The target is a MutT/NUDIX family protein from Planococcaceae, possibly a single domain of it.

Target sequence: MEMSNWKGAAGVCINEKNEVLLVLQGVPGEEKKWTVPAGGIEGAETVEQCCTREFFEETGLSVRVIEKLSTRAGEYEDSKVSFEVVYFKVEVTGGEIVLHREDEWIADVAWKPIAEIRELEMTYPDDAELIESLAVQ

Starting nanobody, numbered sequentially along the chain: EVQLLESGGGLVQPGGSLRLSCAASGRTLNVVRMAWFRQAPGKERELVSEISNDDNTYYADSVKGRFTISRDNSKNTLYLQMNSLKPEDTAVYYCNAILLFNLRVHQYWGQGTLVTVSS

In silico complex, binder last:
């Protein structure tokens, strides 16, 4: 059995008040935690197109990619799954925050102050350092 | 969550054909891999065939050349075309899905559909 490869993108969006846009999410039956909007590549789209599409789908906001920030990668040997997530800095170009109440996996979409990021329960606590590095002085 | 529902099982004579379907519903965008397993009475569940998101396929040696796995993403449906069926193919066939969400692996199973190959 061969390794199955998953690729995706995440968007880090910070507004003029030094707030980052986060999604409170998790699978049913698990504790939901805060995460930057993210998801997997579909079809023939580029990783940048994946980022903007997932950001819109999860938050209702249209964004554009400004620059690549980093990549997170790993493997689950038992399941034969590898993954790669490219993080992008993004900025809002339109839309309004929309919470899809029928989506049992997402409980909230909100701007969160970066100064308080370490107090949030984050799915990936290491994202806090990246997000803090992008705060405007 | 993901829910999987198999259909298409039944009684068929040796040499016959059946097409199994597995309808997936719920949050299916994060599926990495889907598969068919089977379990005959008193035996362990065994992998029959699998298909990944990039359409790479695998077949157990016992079914190669006779079975074909495919999927229709527009209907969120996995198929198993079974040709040249033999009595030893008699089993409950299960649909299986592997998802990656928040960089964690989740596994889901259907309830199964019975295939009986008998004269």
């Amino acid at each position: 059995m061969e390794m199955s490869n998953w690729k995706g993108a995440a968007g880090v969006c910070i507004n003029e008040k030094n707030e980052v846009l986060l999604v409170l999410q998790g699978v049913p039956g698990e504790e939901k935690k805060w995460t930057v909007p993210a998801g997997g590549i579909e079809g023939a789209e580029t990783v940048e197109q994946c980022c903007t599409r997932e950001f819109f789908e999860e938050t209702g906001l249209s964004v554009r990619v400004i620059e690549k920030l980093s990549t997170r990668a790993g493997e689950y040997e038992d399941s034969k799954v590898s993954f790669e997530v490219v993080y992008f800095k993004v900025e809002v170009t339109g839309g309004e925050i929309v919470l899809h109440r029928e989506d049992e996996w997402i409980a909230d979409v909100a701007w969160k102050p970066i100064a308080e990021i370490r107090e949030l329960e984050m799915t990936y606590p290491d994202d806090a350092e990246l997000i803090e590095s992008l705060a405007v002085q | 969550e993901v829910q999987l529902l198999e259909s298409g099982g039944g009684l068929v004579q040796p040499g016959g054909s059946l097409r199994l379907s597995c309808a997936a519903s719920g949050r299916t965008l994060n599926v990495v891999r889907m598969a068919w397993f089977r379990q005959a009475p008193g035996k362990e569940r065994e992998l029959v065939s699998e298909i990944s998101n990039d359409d790479n396929t695998y077949y157990a040696d016992s079914v190669k050349g006779r079975f074909t796995i495919s999927r229709d993403n527009s209907k969120n449906t996995l198929y198993l075309q079974m040709n040249s069926l033999k009595p030893e193919d008699t089993a409950v066939y299960y649909c299986n899905a592997i998802l990656l969400f928040n960089l964690r692996v989740h596994q889901y199973w259907g309830q199964g559909t019975l295939v009986t190959v008998s004269s």

Every structure and outcome here reflects a computational prediction of the interface, and none was measured in a lab.

The first variant was R27->Y + R33->S + S52->R + R104->E. In the binder's CDR1, R27 lay against target W105, and R33 hydrogen-bonded to target S4 and the backbone of S79 and K80. S52 in CDR2 had no stable partner, while R104 in CDR3 formed a salt bridge with target E30. The verdict was lower predicted affinity than the starting design, with no reliable placement of the binder. Losing R33's bonds or putting an acid opposite E30 could each have contributed.

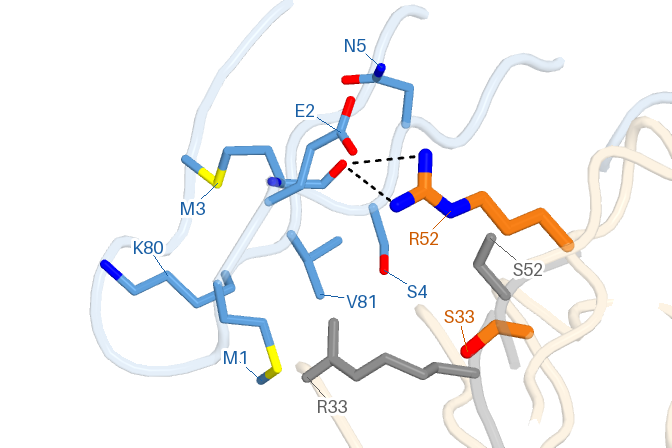
Binder R33->S and S52->R near target S4 and K80, with old side chains in gray, new ones in orange and target residues in blue. Dashes in these pictures mark polar contacts in a single prediction; the description keeps to bonds found in a majority of the models.

Next came R33->K + F101->Y, where F101 in CDR3 had rested on target Q25, G26 and W105. For predicted binding, the pair was about neutral. K33 kept the bonds to the S79 and K80 backbone, though it no longer bonded to S4. Y101 added a hydrogen bond to Q25 and contact with V27. Both conservative changes seemed tolerable, but neither was kept.

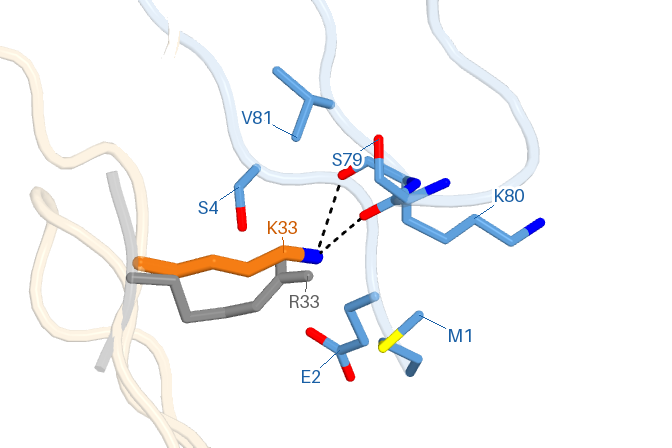
Binder R33->K beside target S4, S79 and K80.

R33->Q changed only the arginine that bonded to target S4, S79 and K80. Predicted affinity fell relative to the starting design, and the complex could not be modelled with confidence. Since lysine had been tolerated, this site probably favors a long, positive side chain that can reach the backbone carbonyls.

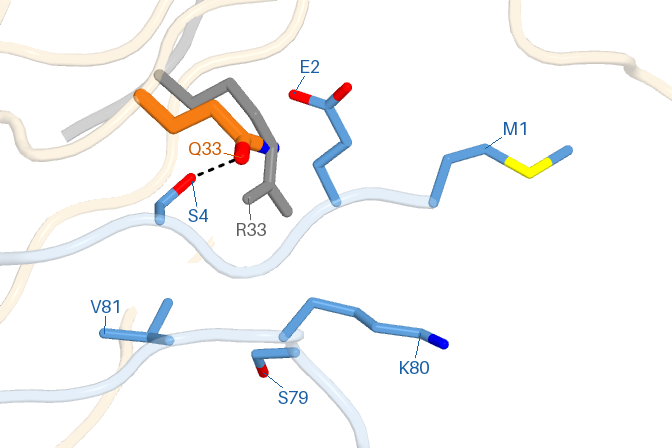
Binder R33->Q with target S4, S79 and K80.

N102->S shortened a CDR3 residue that hydrogen-bonded to target Q25, touched T123 and made a backbone bond to Y124. Expected affinity stood about where it had been. Serine only grazed Q25 and T123, suggesting that the asparagine's bonds added little net benefit. The starting design remained the current lead.

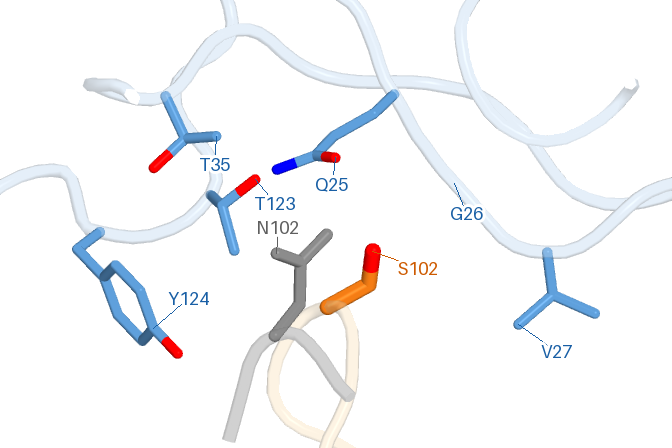
Binder N102->S near target Q25, T123 and Y124.

L29->K replaced a CDR1 leucine that just brushed target E42. For modelled binding, this was beneficial, and the variant became the current lead. K29 formed salt bridges with E54 and E57 on a target helix. Pairing with two acids apparently outweighed any repulsion from nearby target R53.

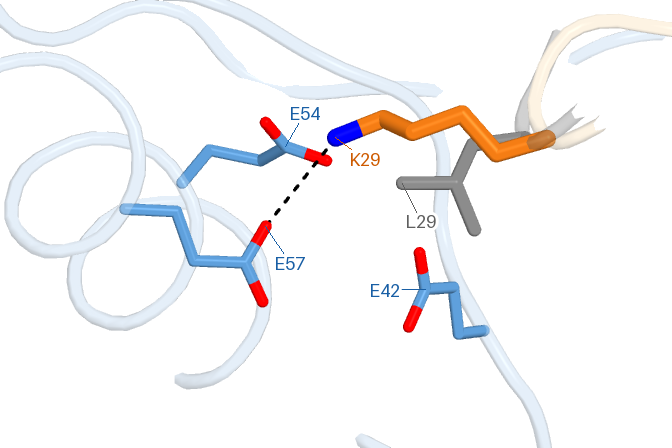
Binder L29->K with target E42, E54 and E57.

The next variant combined N56->Y + I98->V + L103->P + H106->Q. Binder N56 and I98 had only slight contact with target E2 and V81, respectively, and H106 leaned on V27. L103 sat among target W6, R72, F83, V85 and Y124, with backbone bonds to Y76 and Y124. Computed affinity decreased against the current lead. P103 merely skimmed Y76, V98 stayed marginal, and Y56 and Q106 found no lasting partners. Proline is short and lacks a backbone NH, so the emptied pocket was the likeliest cause.

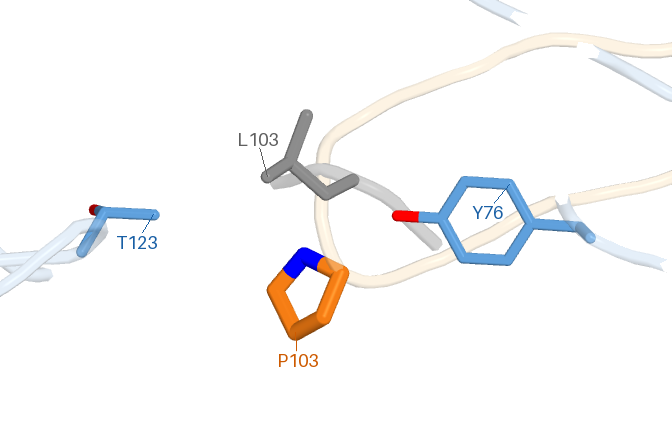
Binder L103->P near target Y76 and T123, with the earlier binder overlaid on the new pose.

L103->Y alone put a larger residue into that pocket, where leucine touched target W6, R72, F83, V85 and Y124. The result was diminished predicted affinity. Tyrosine kept the same partners and both backbone bonds, so the contacts did not explain the drop.

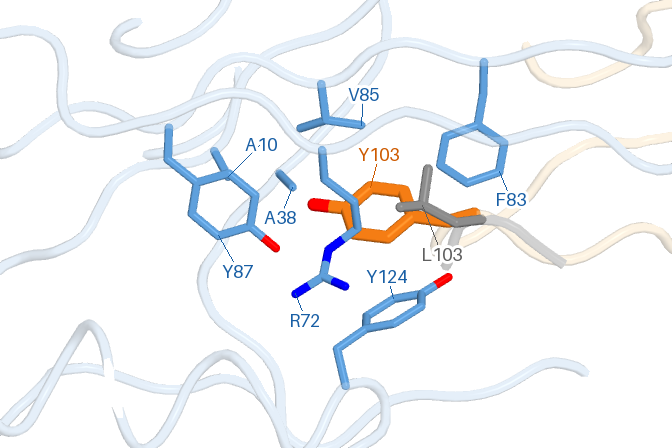
Binder L103->Y among target R72, F83, V85, Y87 and Y124.

Y58->N + L103->Y paired the same pocket substitution with a change to a CDR2 tyrosine that lightly touched target M1. For predicted binding, the combination was detrimental. N58 remained peripheral and Y103 again reproduced leucine's contacts, so the change in CDR2 offered no evident rescue.

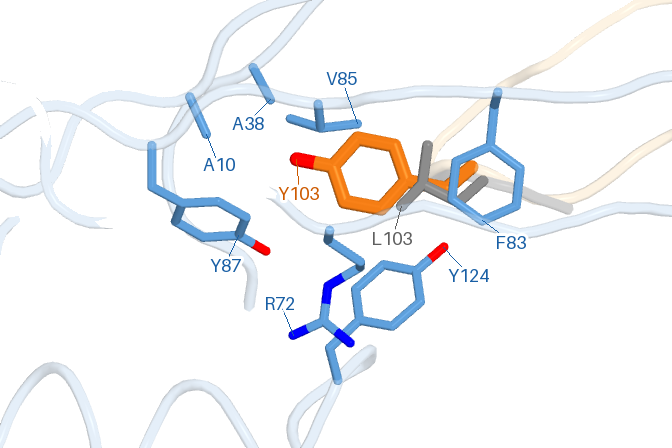
Binder L103->Y with target A38, F83, V85, Y87 and Y124.

In K29->R + E50->S + S52->A + V105->A, the binder's K29 had bridged target E54 and E57, E50 had touched M1, and S52 had grazed S4. V105 in CDR3 had lain against target Y76, S79 and V81. Modelled affinity dropped sharply from the current lead. R29 paired with target D103 instead of the helix, S50 and A52 had no consistent contacts, and A105 reached only Y76. The lost helix salt bridges and the thinner packing may both have mattered.

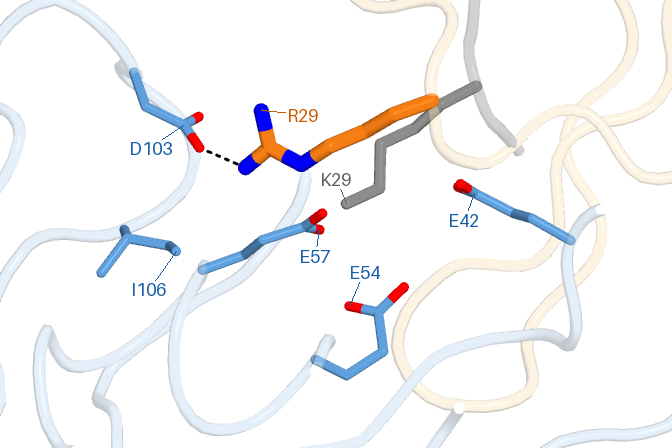
Binder K29->R with target E54, E57 and D103.

L100->A + F101->D altered neighboring CDR3 residues. L100 had rested on target W6 and F83, and F101 on Q25, G26, V27 and W105. Predicted affinity came out greatly diminished, and no dependable complex emerged. Trading two large hydrophobic side chains for a methyl group and a charge probably removed much of the loop's grip.

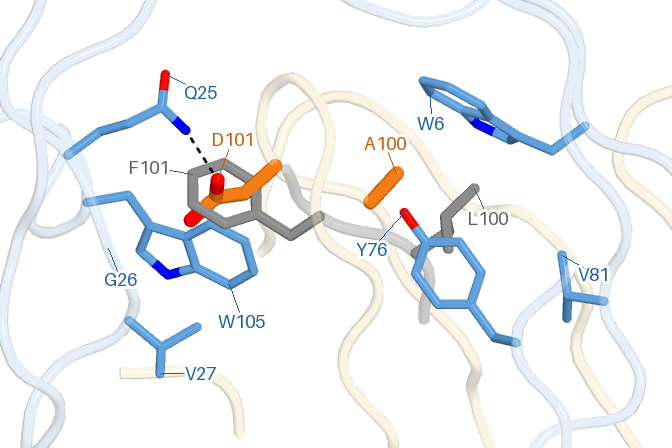
Binder L100->A and F101->D near target W6, Q25, V27 and W105.

K29->R + N56->D + L103->V + R104->N followed. Binder K29 paired with target E54 and E57, N56 brushed E2, L103 occupied the pocket by F83 and V85, and R104 paired with E30. For computed binding, this set was strongly detrimental, leaving the binder's position uncertain. It disturbed two sites of charge pairing and shrank the pocket residue at once, so no single cause could be assigned.

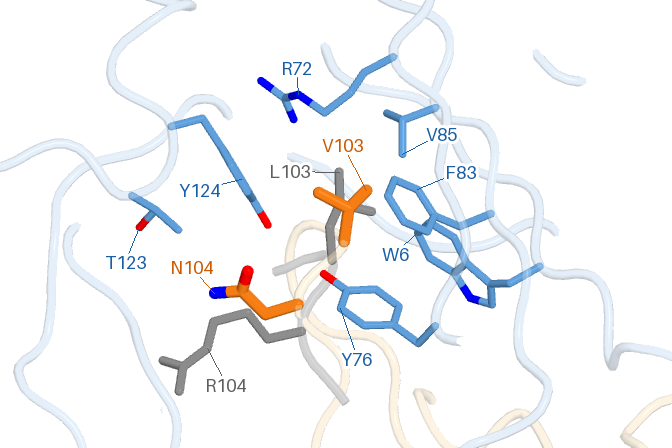
Binder L103->V and R104->N near target R72, Y76, F83 and Y124.

L100->M + V105->P changed the binder leucine against target W6 and F83 and the valine against Y76, S79 and V81. Predicted affinity rose markedly, making this the current lead. M100 still touched W6 and F83, and P105 retained Y76 and S79. Elsewhere, binder N30 gained contact with target W6, V2 with W105, and E1 with E104 through a backbone bond. Meanwhile, binder L103 lost its bond to Y124, and R104 no longer paired with E30. Proline may have stiffened CDR3 in a useful shape while flexible methionine adapted to the aromatics, but neither was tested alone.

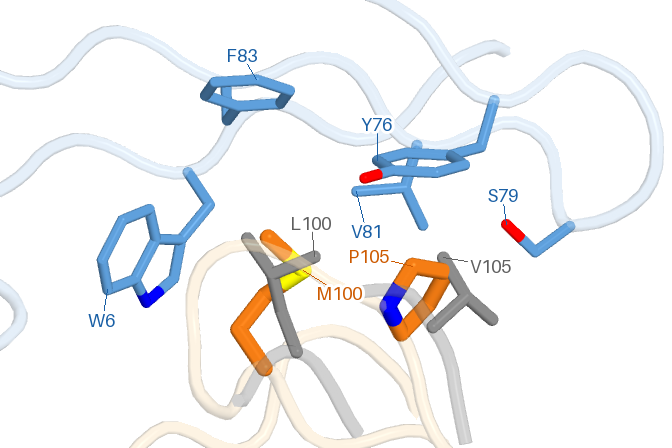
Binder L100->M and V105->P with target W6, Y76, S79 and F83.

Then came S52->D + L103->Y + R104->K + H106->Y. Binder S52 had slight contact with target S4, and R104 with Y76 and Y124. L103 sat in its pocket by F83 and V85, and H106 touched V27. The verdict was improved predicted affinity, and all four were carried into the current lead. D52 hydrogen-bonded to S4 and touched M1, K104 settled against Y76, and Y106 added a hydrogen bond to E30. Y103 gave up W6 but reached A38 and hydrogen-bonded to Y87. Because tyrosine had fared worse here before, either its changed surroundings suited it or the other substitutions carried it.

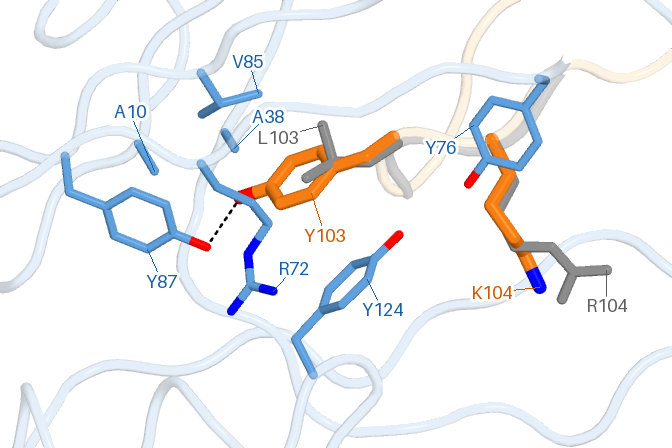
Binder L103->Y and R104->K with target A38, Y76, Y87 and Y124.

N30->K + Y103->N + Y106->N + Y108->N came next. Binder N30 touched target W6 and bonded to the G40 backbone, Y103 and Y106 bonded to Y87 and E30, respectively, and Y108 skimmed V27 and W105. For expected binding, the set was very detrimental. N103 lost R72, F83, A38 and Y87, N106 lost E30, and N108 made no stable contact. K30 formed salt bridges with target E42 and E54, but binder K29 lost E54. The lysines may have competed, and the extra charge apparently could not offset the missing rings.

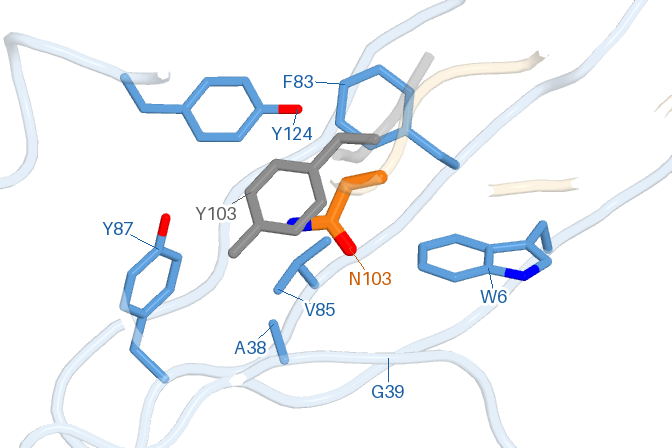
Binder Y103->N among target W6, F83, V85, Y87 and Y124.

In R27->M + N30->W + F101->L + K104->M, binder R27 had touched target W105, N30 had met W6 and G40, F101 had spanned Q25 to V27 and W105, and K104 had leaned on Y76. Modelled affinity decreased against the current lead. M27 touched V27 and W105, W30 turned to W105, L101 kept only G26 and W105, and M104 shifted to Y124. Binder K29 again lost E54. The added hydrophobic contacts probably failed to replace the more specific ones they displaced.

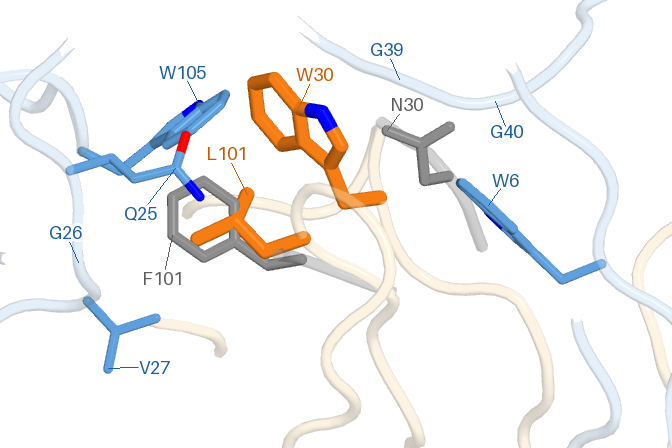
Binder F101->L and N30->W near target W6, G26, G40 and W105.

V32->F + F101->G + P105->D + Y108->F involved a CDR1 valine against target W6, the phenylalanine across Q25 to V27 and W105, the proline against Y76 and S79, and a tyrosine at the rim by V27. Predicted affinity ended up far lower. F32 spread over S4, N5, W6 and V81, and D105 bonded to S79. However, G101 hardly reached the target, F108 had no regular partner, and binder K29 lost E54. Removing the ring at 101 and the proline's constraint plausibly outweighed the new contacts.

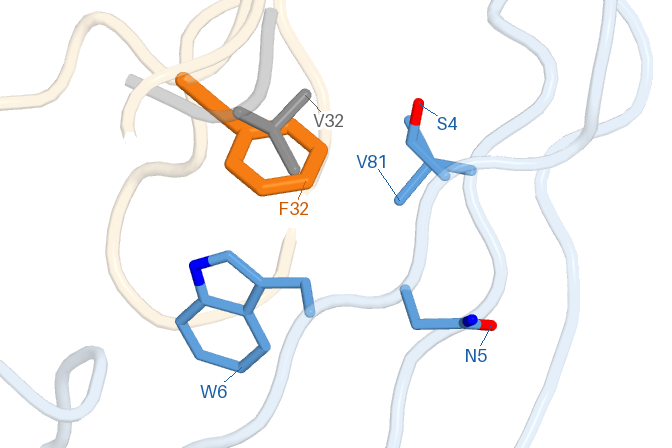
Binder V32->F with target S4, N5, W6 and V81.

V32->A + K104->V shortened the binder residues lying against target W6 and Y76, respectively. For predicted binding, the pair was detrimental. A32 still touched W6 and also met V81, but V104 only brushed Y76 and Y124, and binder D52 lost M1 and S4. Reduced packing and a small shift of the binder could account for this.

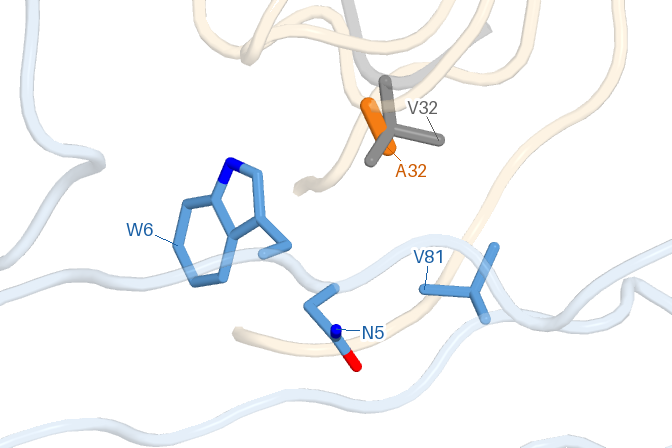
Binder V32->A beside target N5, W6 and V81.

The best design overall carried L29->K + S52->D + L100->M + L103->Y + R104->K + V105->P + H106->Y. Its interface was modelled with confidence, and its predicted affinity was far better than the starting design's.

Final sequence: EVQLLESGGGLVQPGGSLRLSCAASGRTKNVVRMAWFRQAPGKERELVSEIDNDDNTYYADSVKGRFTISRDNSKNTLYLQMNSLKPEDTAVYYCNAILMFNYKPYQYWGQGTLVTVSS

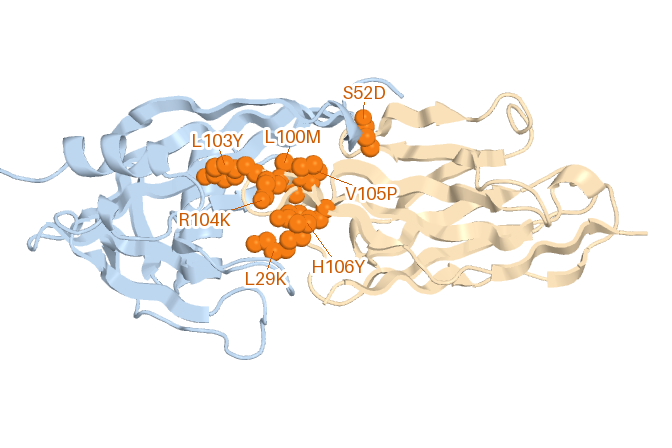
The whole final complex, with the target in pale blue, the binder in pale orange and side chains that differ from the start as orange spheres.

For this target, the predictions favor a CDR3 that covers the aromatic surface with substantial side chains. That means methionine at binder 100 against target W6 and F83, an aromatic ring at 101 against Q25 to V27 and W105, and proline at 105 beside Y76 and S79. Binder 103 should fill the pocket around target F83, V85 and Y124 with leucine or tyrosine, although tyrosine appeared in an improvement only on the M100 and P105 background, alongside D52, K104 and Y106. Position 102 looks more forgiving.

In CDR1, they favor lysine at 29 facing target E54 and E57, the only gain isolated to one substitution, and arginine or perhaps lysine at 33 for the S79 and K80 backbone. Aspartate at binder 52 and tyrosine at 106 offer hydrogen bonds to target S4 and E30. The predictions argue against a neutral residue at 33 and, from combined variants only, against small side chains at 100, 101 or 103, arginine at 29, and changes that pull K29 away from E54.